Designing a minibinder for a bacterial MaoC domain-containing dehydratase

This site on a bacterial MaoC domain-containing protein dehydratase poses a mixed chemical problem. It consists largely of loops, where nonpolar side chains lie among charged groups and exposed backbone. A binder, here a 71-residue protein of three helices, must balance the benefit of covering oily surface against the cost of stripping water from polar atoms.

Target sequence: MAQEMARLFYEDLNIGDQDQSTGRTITETDVVSFAGLSGDFNNMHIDEEFAKKTVFGTRVAHGLCVLSIASGLWFTMQRLATIAFMGLEDWRFSKAVKFDDTIRITRNLVEKREHKRPNMGFLIFEVKVHNQADEVVQEGKWVILVQRKGS

Starting binder: SREGREMIARLEMAIEQLMTMDPREALARAQELQGEVEEALRRALPEHRPAYEHQLRALQNYIDEARAQLQ

Predicted complex (target, then binder):
Amino acid sequence: MAQEMARLFYEDLNIGDQDQSTGRTITETDVVSFAGLSGDFNNMHIDEEFAKKTVFGTRVAHGLCVLSIASGLWFTMQRLATIAFMGLEDWRFSKAVKFDDTIRITRNLVEKREHKRPNMGFLIFEVKVHNQADEVVQEGKWVILVQRKGS
Amino acid sequence: SREGREMIARLEMAIEQLMTMDPREALARAQELQGEVEEALRRALPEHRPAYEHQLRALQNYIDEARAQLQ
């Protein structure tokens, strides 16, 4: 849309700024495709008869499958003048995501770090992955390298 | 400390094993681990408290899941 906000630069963001993504339902197709992509065919993700016997009672998504989908949901929020996704800090998996669960993410800008080059800076977001019951299933910090204005 | 990091790692591995247990076994084990993490937290250095607090959240999630499956 022509009225969609322009992408934000380093200077446009302030500590405490928050945003949230749209939702994405995790499907069997997502998980089977991720198993094929990653090579992670552990029974808890692909074998329903095995998974029925676990504490979860059914197959669950790989933690990294959920994280990979979360990284895509990032782009449903206000766009940043992103140069690169530089890293994860203290990322933790706390609750399983089952097939047909719907996830969304929230972000909160918690730190801005100077970069050696004057045309860029680091933005550090606290990111949480939520399920449809608003429970946090994964969380940690994402370090994003972002362009500065007027350099 | 080394001792604190080793305790956190040991408890983390034990918590991870819950995901392959049946609900009844997982419930009993998670409740046992919950007690161990609570004891560790009472004695924890400030730098280690967040890790134990995360473990307690994870254990509560396992307990809740197990109880739901057993109904």

All structures are computer models, and all effects on binding are predicted from them rather than measured. Each trial makes a substitution in the reference, the best design so far, which carries over unless a replacement is stated. Target residues are labelled as such; all others belong to the binder.

Trial 1. Q: What does N61Q do in helix 3? A: Predicted binding is reduced. N61 hydrogen-bonds to the backbone of target S94 and rests against target K95. Glutamine's extra methylene may misplace the amide, though the variant cannot be positioned reliably enough to tell.

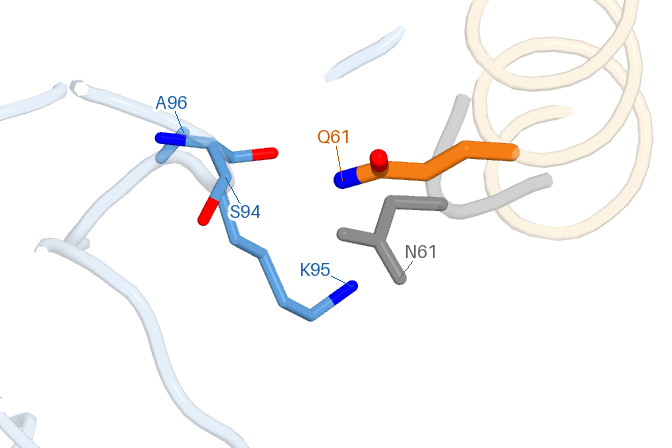
N61Q beside target S94, K95 and A96, with the old side chain gray, the new one orange and target residues blue. These views use one predicted model apiece and draw its polar contacts as dashes; only those that persist from model to model count as bonds in the text.

Trial 2. Q: How does E65F, a turn further along, fare? A: The calculation disfavors it. E65 lies against target V55 and F56 and forms a salt bridge with target K98. Phenylalanine's placement is uncertain, but it cannot supply that charge pairing, a plausible cost.

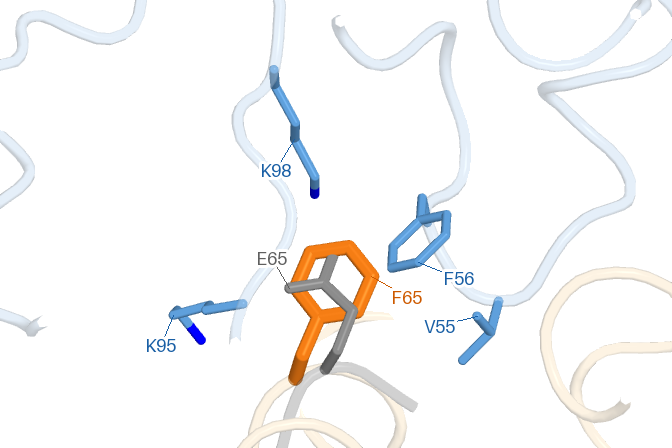
E65F, overlaid on the reference pose, with target V55, F56, K95 and K98.

Trial 3. Q: What follows from M19L in helix 1? A: It is predicted to be harmful. M19 nestles against target M44 and F56. No dependable model emerges for the variant; shorter, branched leucine may lack methionine's flexible reach.

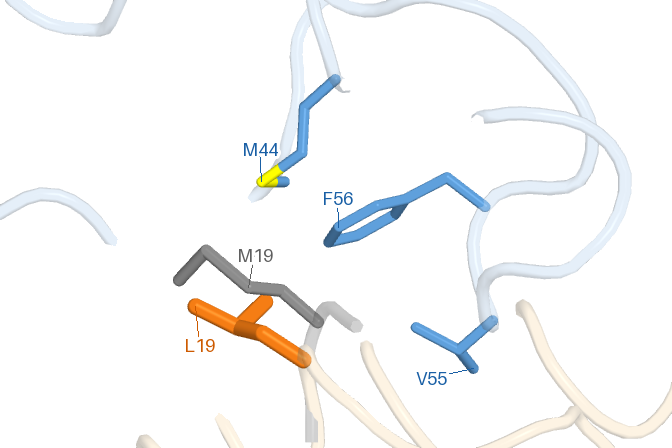
M19L with target M44, V55 and F56.

Trial 4. Q: What is the effect of E65L? A: Predicted binding is reduced. Leucine could in principle suit target V55 and F56, but it has no charge to offer target K98. Its actual contacts remain unresolved.

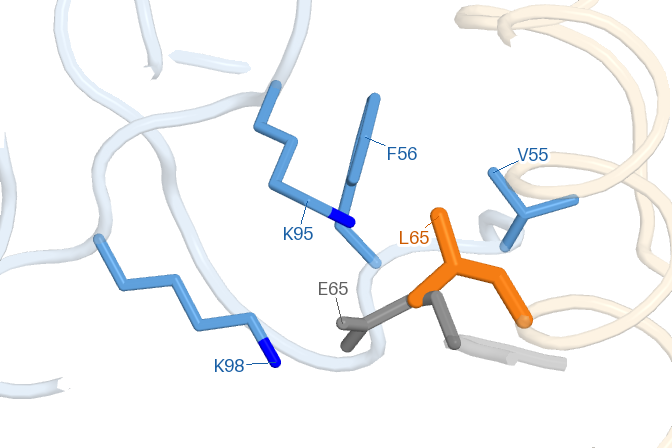
E65L with target V55, F56, K95 and K98.

Trial 5. Q: What about M21F, in the loop after helix 1? A: It is disfavored by the calculation. M21 makes a backbone-to-backbone hydrogen bond with target V55. Phenylalanine has the same backbone atoms, so its bulk may disturb the loop, but no trustworthy structure confirms this.

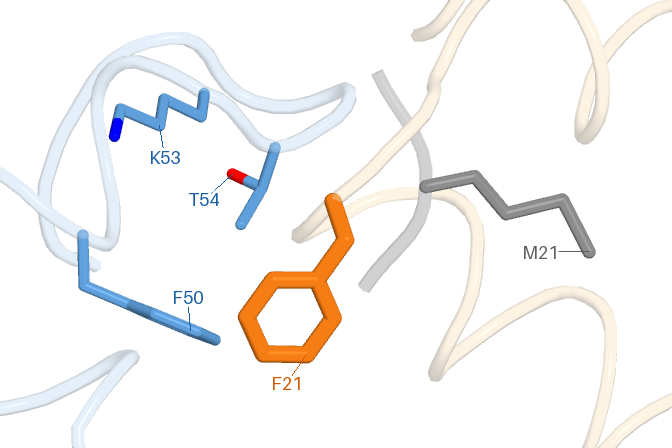
M21F, overlaid on the reference pose, with target F50, K53 and T54.

Trial 6. Q: What does P23S do in helix 2? A: It is predicted to be damaging. P23 only grazes target K53, T54 and V55, and the variant's docking is uncertain. Contacts explain little here; proline's rigidity may matter.

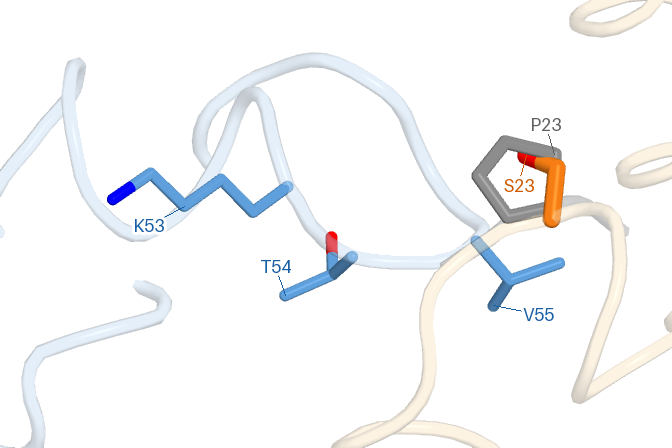
P23S with target K53, T54 and V55.

Trial 7. Q: How does A26F, also in helix 2, fare? A: Predicted binding is essentially unchanged, and the reference keeps alanine. Either side chain contacts target V55. Elsewhere, T20 replaces M19 against target M44, and A66 replaces Y62 against target V55, so gains and losses may cancel.

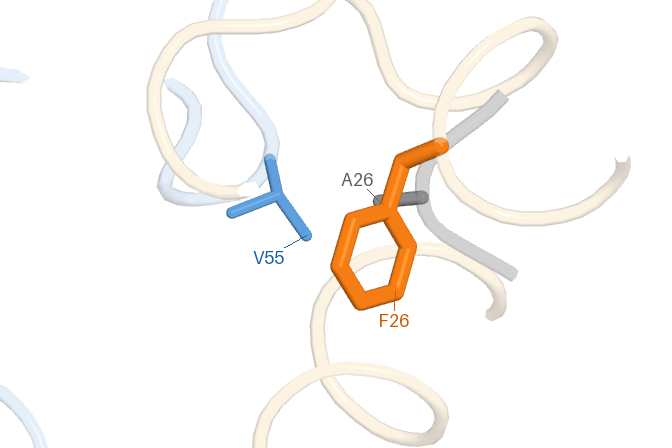
A26F with target V55.

Trial 8. Q: What follows from D22P, in the loop before helix 2? A: Predicted binding is improved, and this variant becomes the reference. D22 brushes target K53, while proline lightly touches target K53, T54 and V55. T20 also gains packing against target M44. Proline restricts the backbone and may steady the loop in a suitable shape.

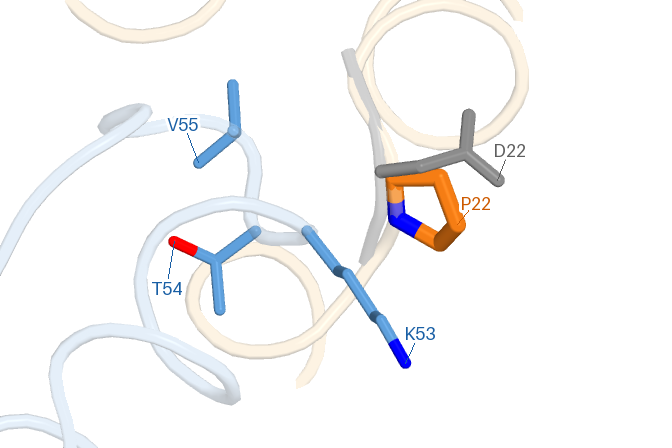
D22P with target K53, T54 and V55.

Trial 9. Q: What is the effect of Y62I in helix 3? A: The calculation favors it, and it joins D22P in the reference. Tyrosine presses against target V55 and F56, whereas isoleucine only skims that valine. T20 shifts from target M44 to target F50. Less direct contact does not explain the gain; perhaps removing the ring lets the binder settle differently.

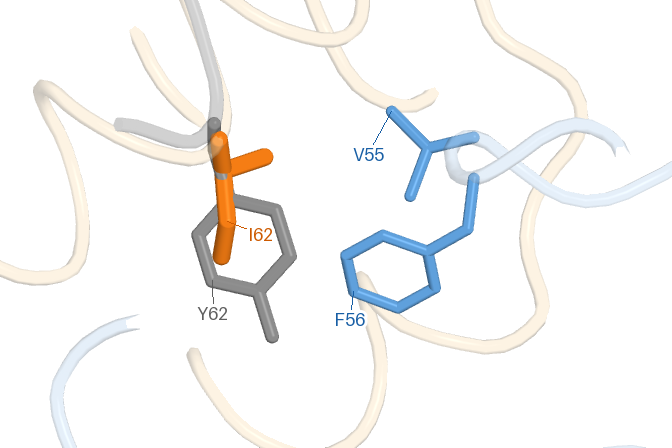
Y62I with target V55 and F56.

Trial 10. Q: What does P23I do? A: Predicted binding is greatly reduced. In the current reference, P23 sits against target V55, while the variant has no reliable placement. Since polar serine and nonpolar isoleucine both fall short, proline's shape or stiffness probably counts at this helix start.

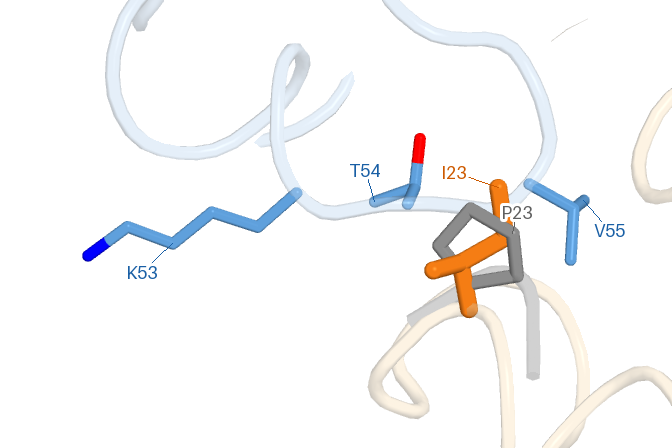
P23I with target K53, T54 and V55.

Trial 11. Q: How does A58V in helix 3 fare? A: It is predicted to be advantageous, making the reference D22P+Y62I+A58V. Alanine scarcely reaches target S94, but valine packs against it, and T20 regains contact with target M44. The added methyl groups plausibly fill a small gap.

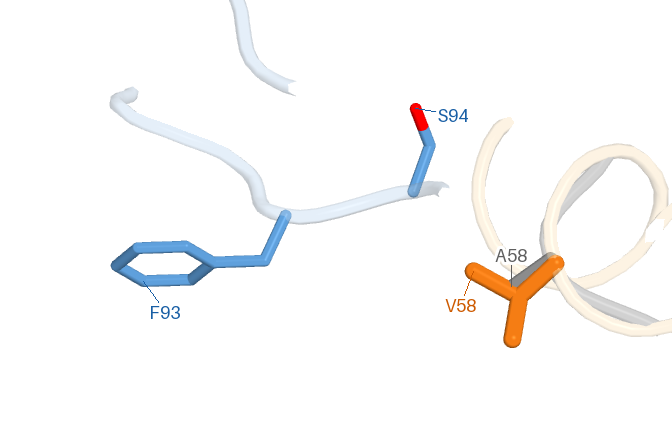
A58V with target F93 and S94.

Trial 12. Q: What about E65V? A: It is predicted to be harmful. Valine retains contact with target V55 and F56, but the salt bridge to target K98 disappears, as does the hydrogen bond from Q69 to the backbone of target F56. Nonpolar packing alone seems not to compensate.

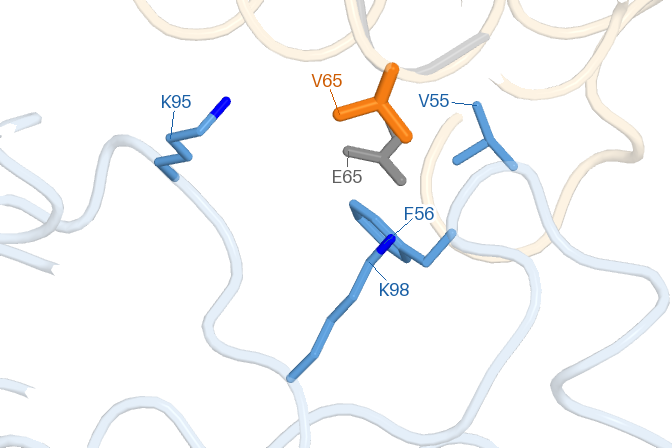
E65V with target V55, F56, K95 and K98.

Trial 13. Q: What follows from N61D? A: The calculation disfavors it. Aspartate stays against target K95 and adds a salt bridge there, but loses the hydrogen bond to the backbone of target S94, probably because it lacks asparagine's donor group. Also lost are the R57 salt bridge to target E139 and E65 packing against target V55.

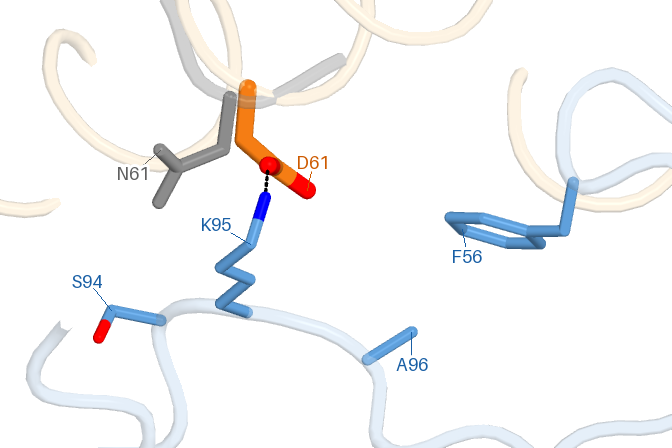
N61D with target F56, S94, K95 and A96.

Trial 14. Q: What does E65Q do? A: Predicted binding is reduced. Glutamine still lies against target V55 and F56, but a hydrogen bond replaces the salt bridge to target K98, and Q69 loses its bond to the backbone of target F56. The similar size of the two side chains points to charge as the cause.

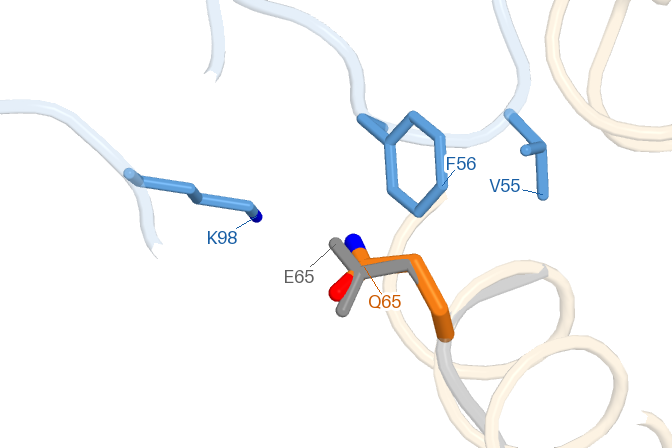
E65Q with target V55, F56 and K98.

Trial 15. Q: How does E65N fare? A: It is predicted to be damaging. Asparagine likewise keeps the packing and hydrogen-bonds to target K98, while Q69 again loses its hydrogen bond. New contacts, of P23 with target T54 and Q69 with target F56 and G57, apparently cannot offset the missing charge.

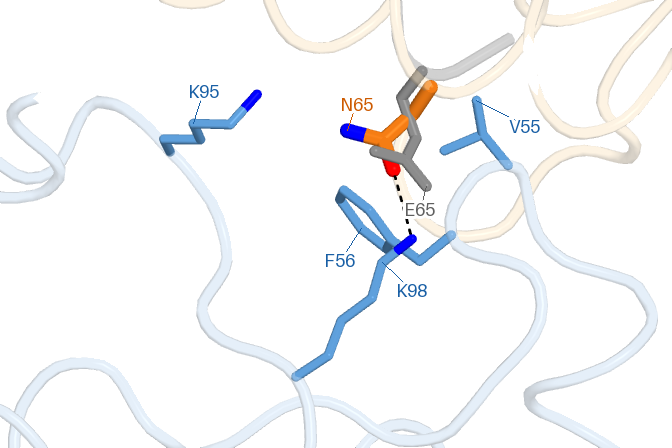
E65N with target V55, F56, K95 and K98.

Trial 16. Q: What is the effect of E65W? A: It is strongly disfavored by the calculation, and no credible bound arrangement emerges. Tryptophan cannot form the salt bridge to target K98, and its large rings may crowd target V55 and F56.

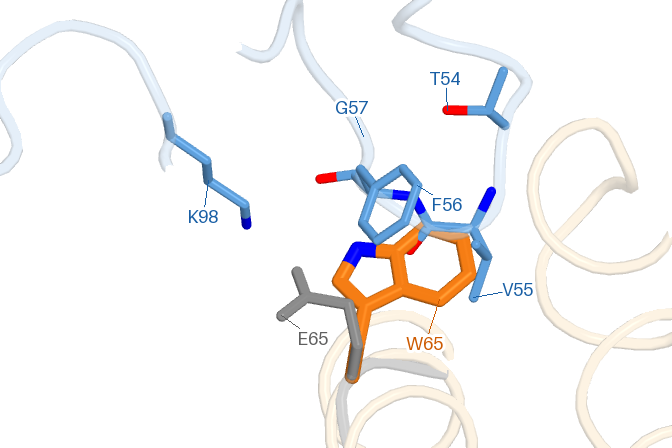
E65W, overlaid on the reference pose, with target T54, V55, F56, G57 and K98.

Trial 17. Q: What about E65I? A: Predicted binding is sharply reduced. Isoleucine preserves packing against target V55 and F56 but forfeits the salt bridge to target K98. The contacts do not explain why the penalty is larger than for valine.

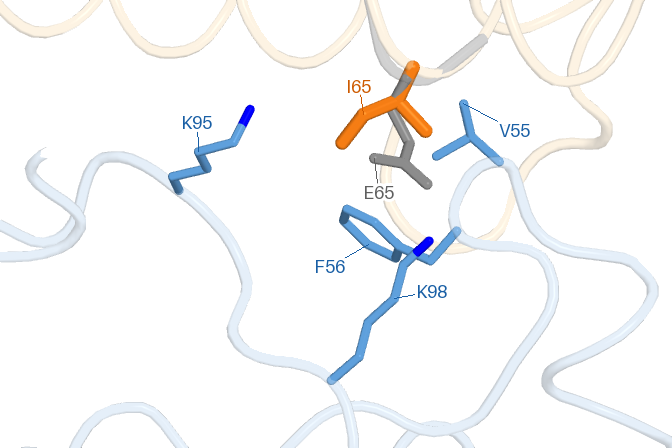
E65I with target V55, F56, K95 and K98.

Trial 18. Q: What does N61Q do in the current reference? A: It is predicted to be very harmful. Glutamine keeps contact with target K95 but misses the backbone hydrogen bond to target S94, suggesting that amide reach matters. H54 gains packing against target F93 and S94, while E65 loses its packing against target V55.

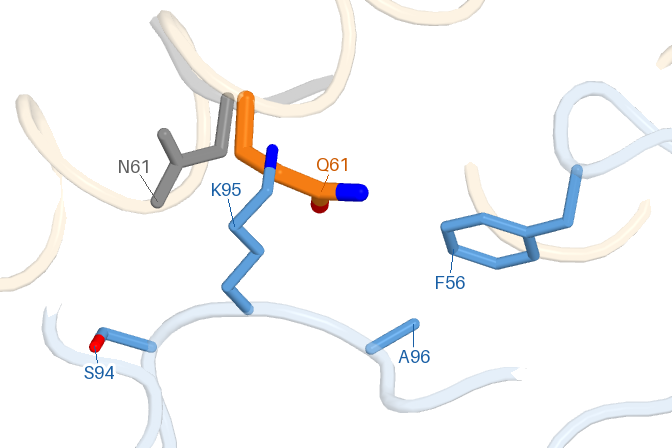
N61Q with target F56, S94, K95 and A96.

Trial 19. Q: How does N61G fare? A: The calculation heavily disfavors it. With no side chain, glycine loses the hydrogen bond to target S94 and hardly meets target K95. Its flexibility may also loosen helix 3.

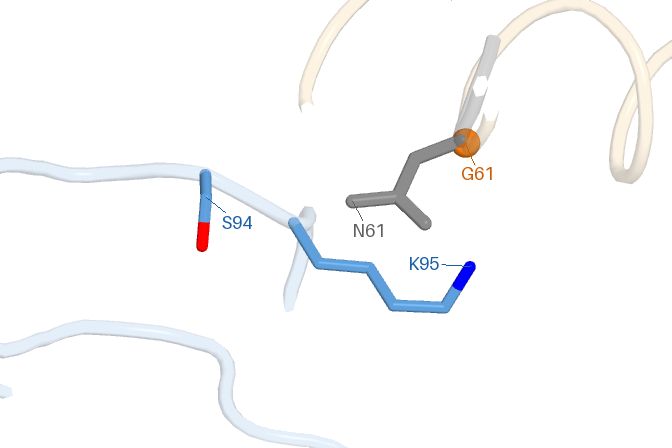
N61G with target S94 and K95.

The best design in this ranked series is D22P+A58V+Y62I. Its interface is modelled with confidence, and its predicted binding is greatly improved over the start.

Final binder: SREGREMIARLEMAIEQLMTMPPREALARAQELQGEVEEALRRALPEHRPAYEHQLRVLQNIIDEARAQLQ

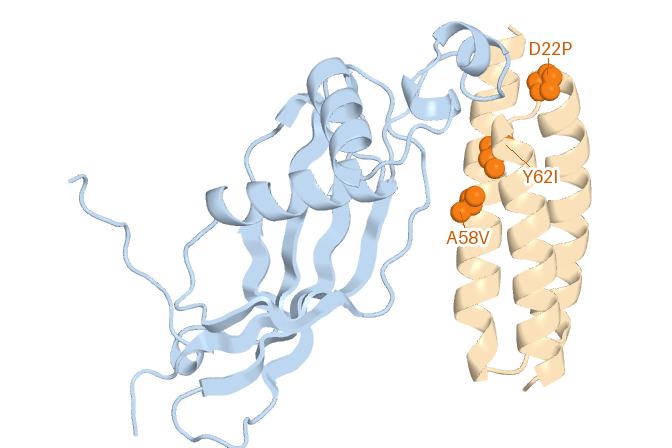
The whole final complex, with the target pale blue, the binder pale orange and the side chains of D22P+A58V+Y62I as orange spheres.

The predictions favor a binder that covers the target's nonpolar patch and makes closely fitted polar contacts beside it. M19 meets target F56, T20 meets target M44 and F50, and P23 and A26 meet target V55, whose backbone hydrogen-bonds to that of M21. Methionine is preferred at 19 and 21, and proline at 22 and 23, while 26 tolerates phenylalanine.

Along helix 3, they favor asparagine at 61, a short amide that bonds to the backbone of target S94, and glutamate at 65, which combines packing against target V55 and F56 with a charge for target K98. Branched nonpolar side chains suit 58 (valine) and 62 (isoleucine). R57 pairs with target E139, and H54 and Q69 bond to the backbone of target F93 and F56 respectively, though no trial varies these binder positions. The predictions argue against removing the charge at 65, changing the length or donor group at 61, or replacing the proline at 23.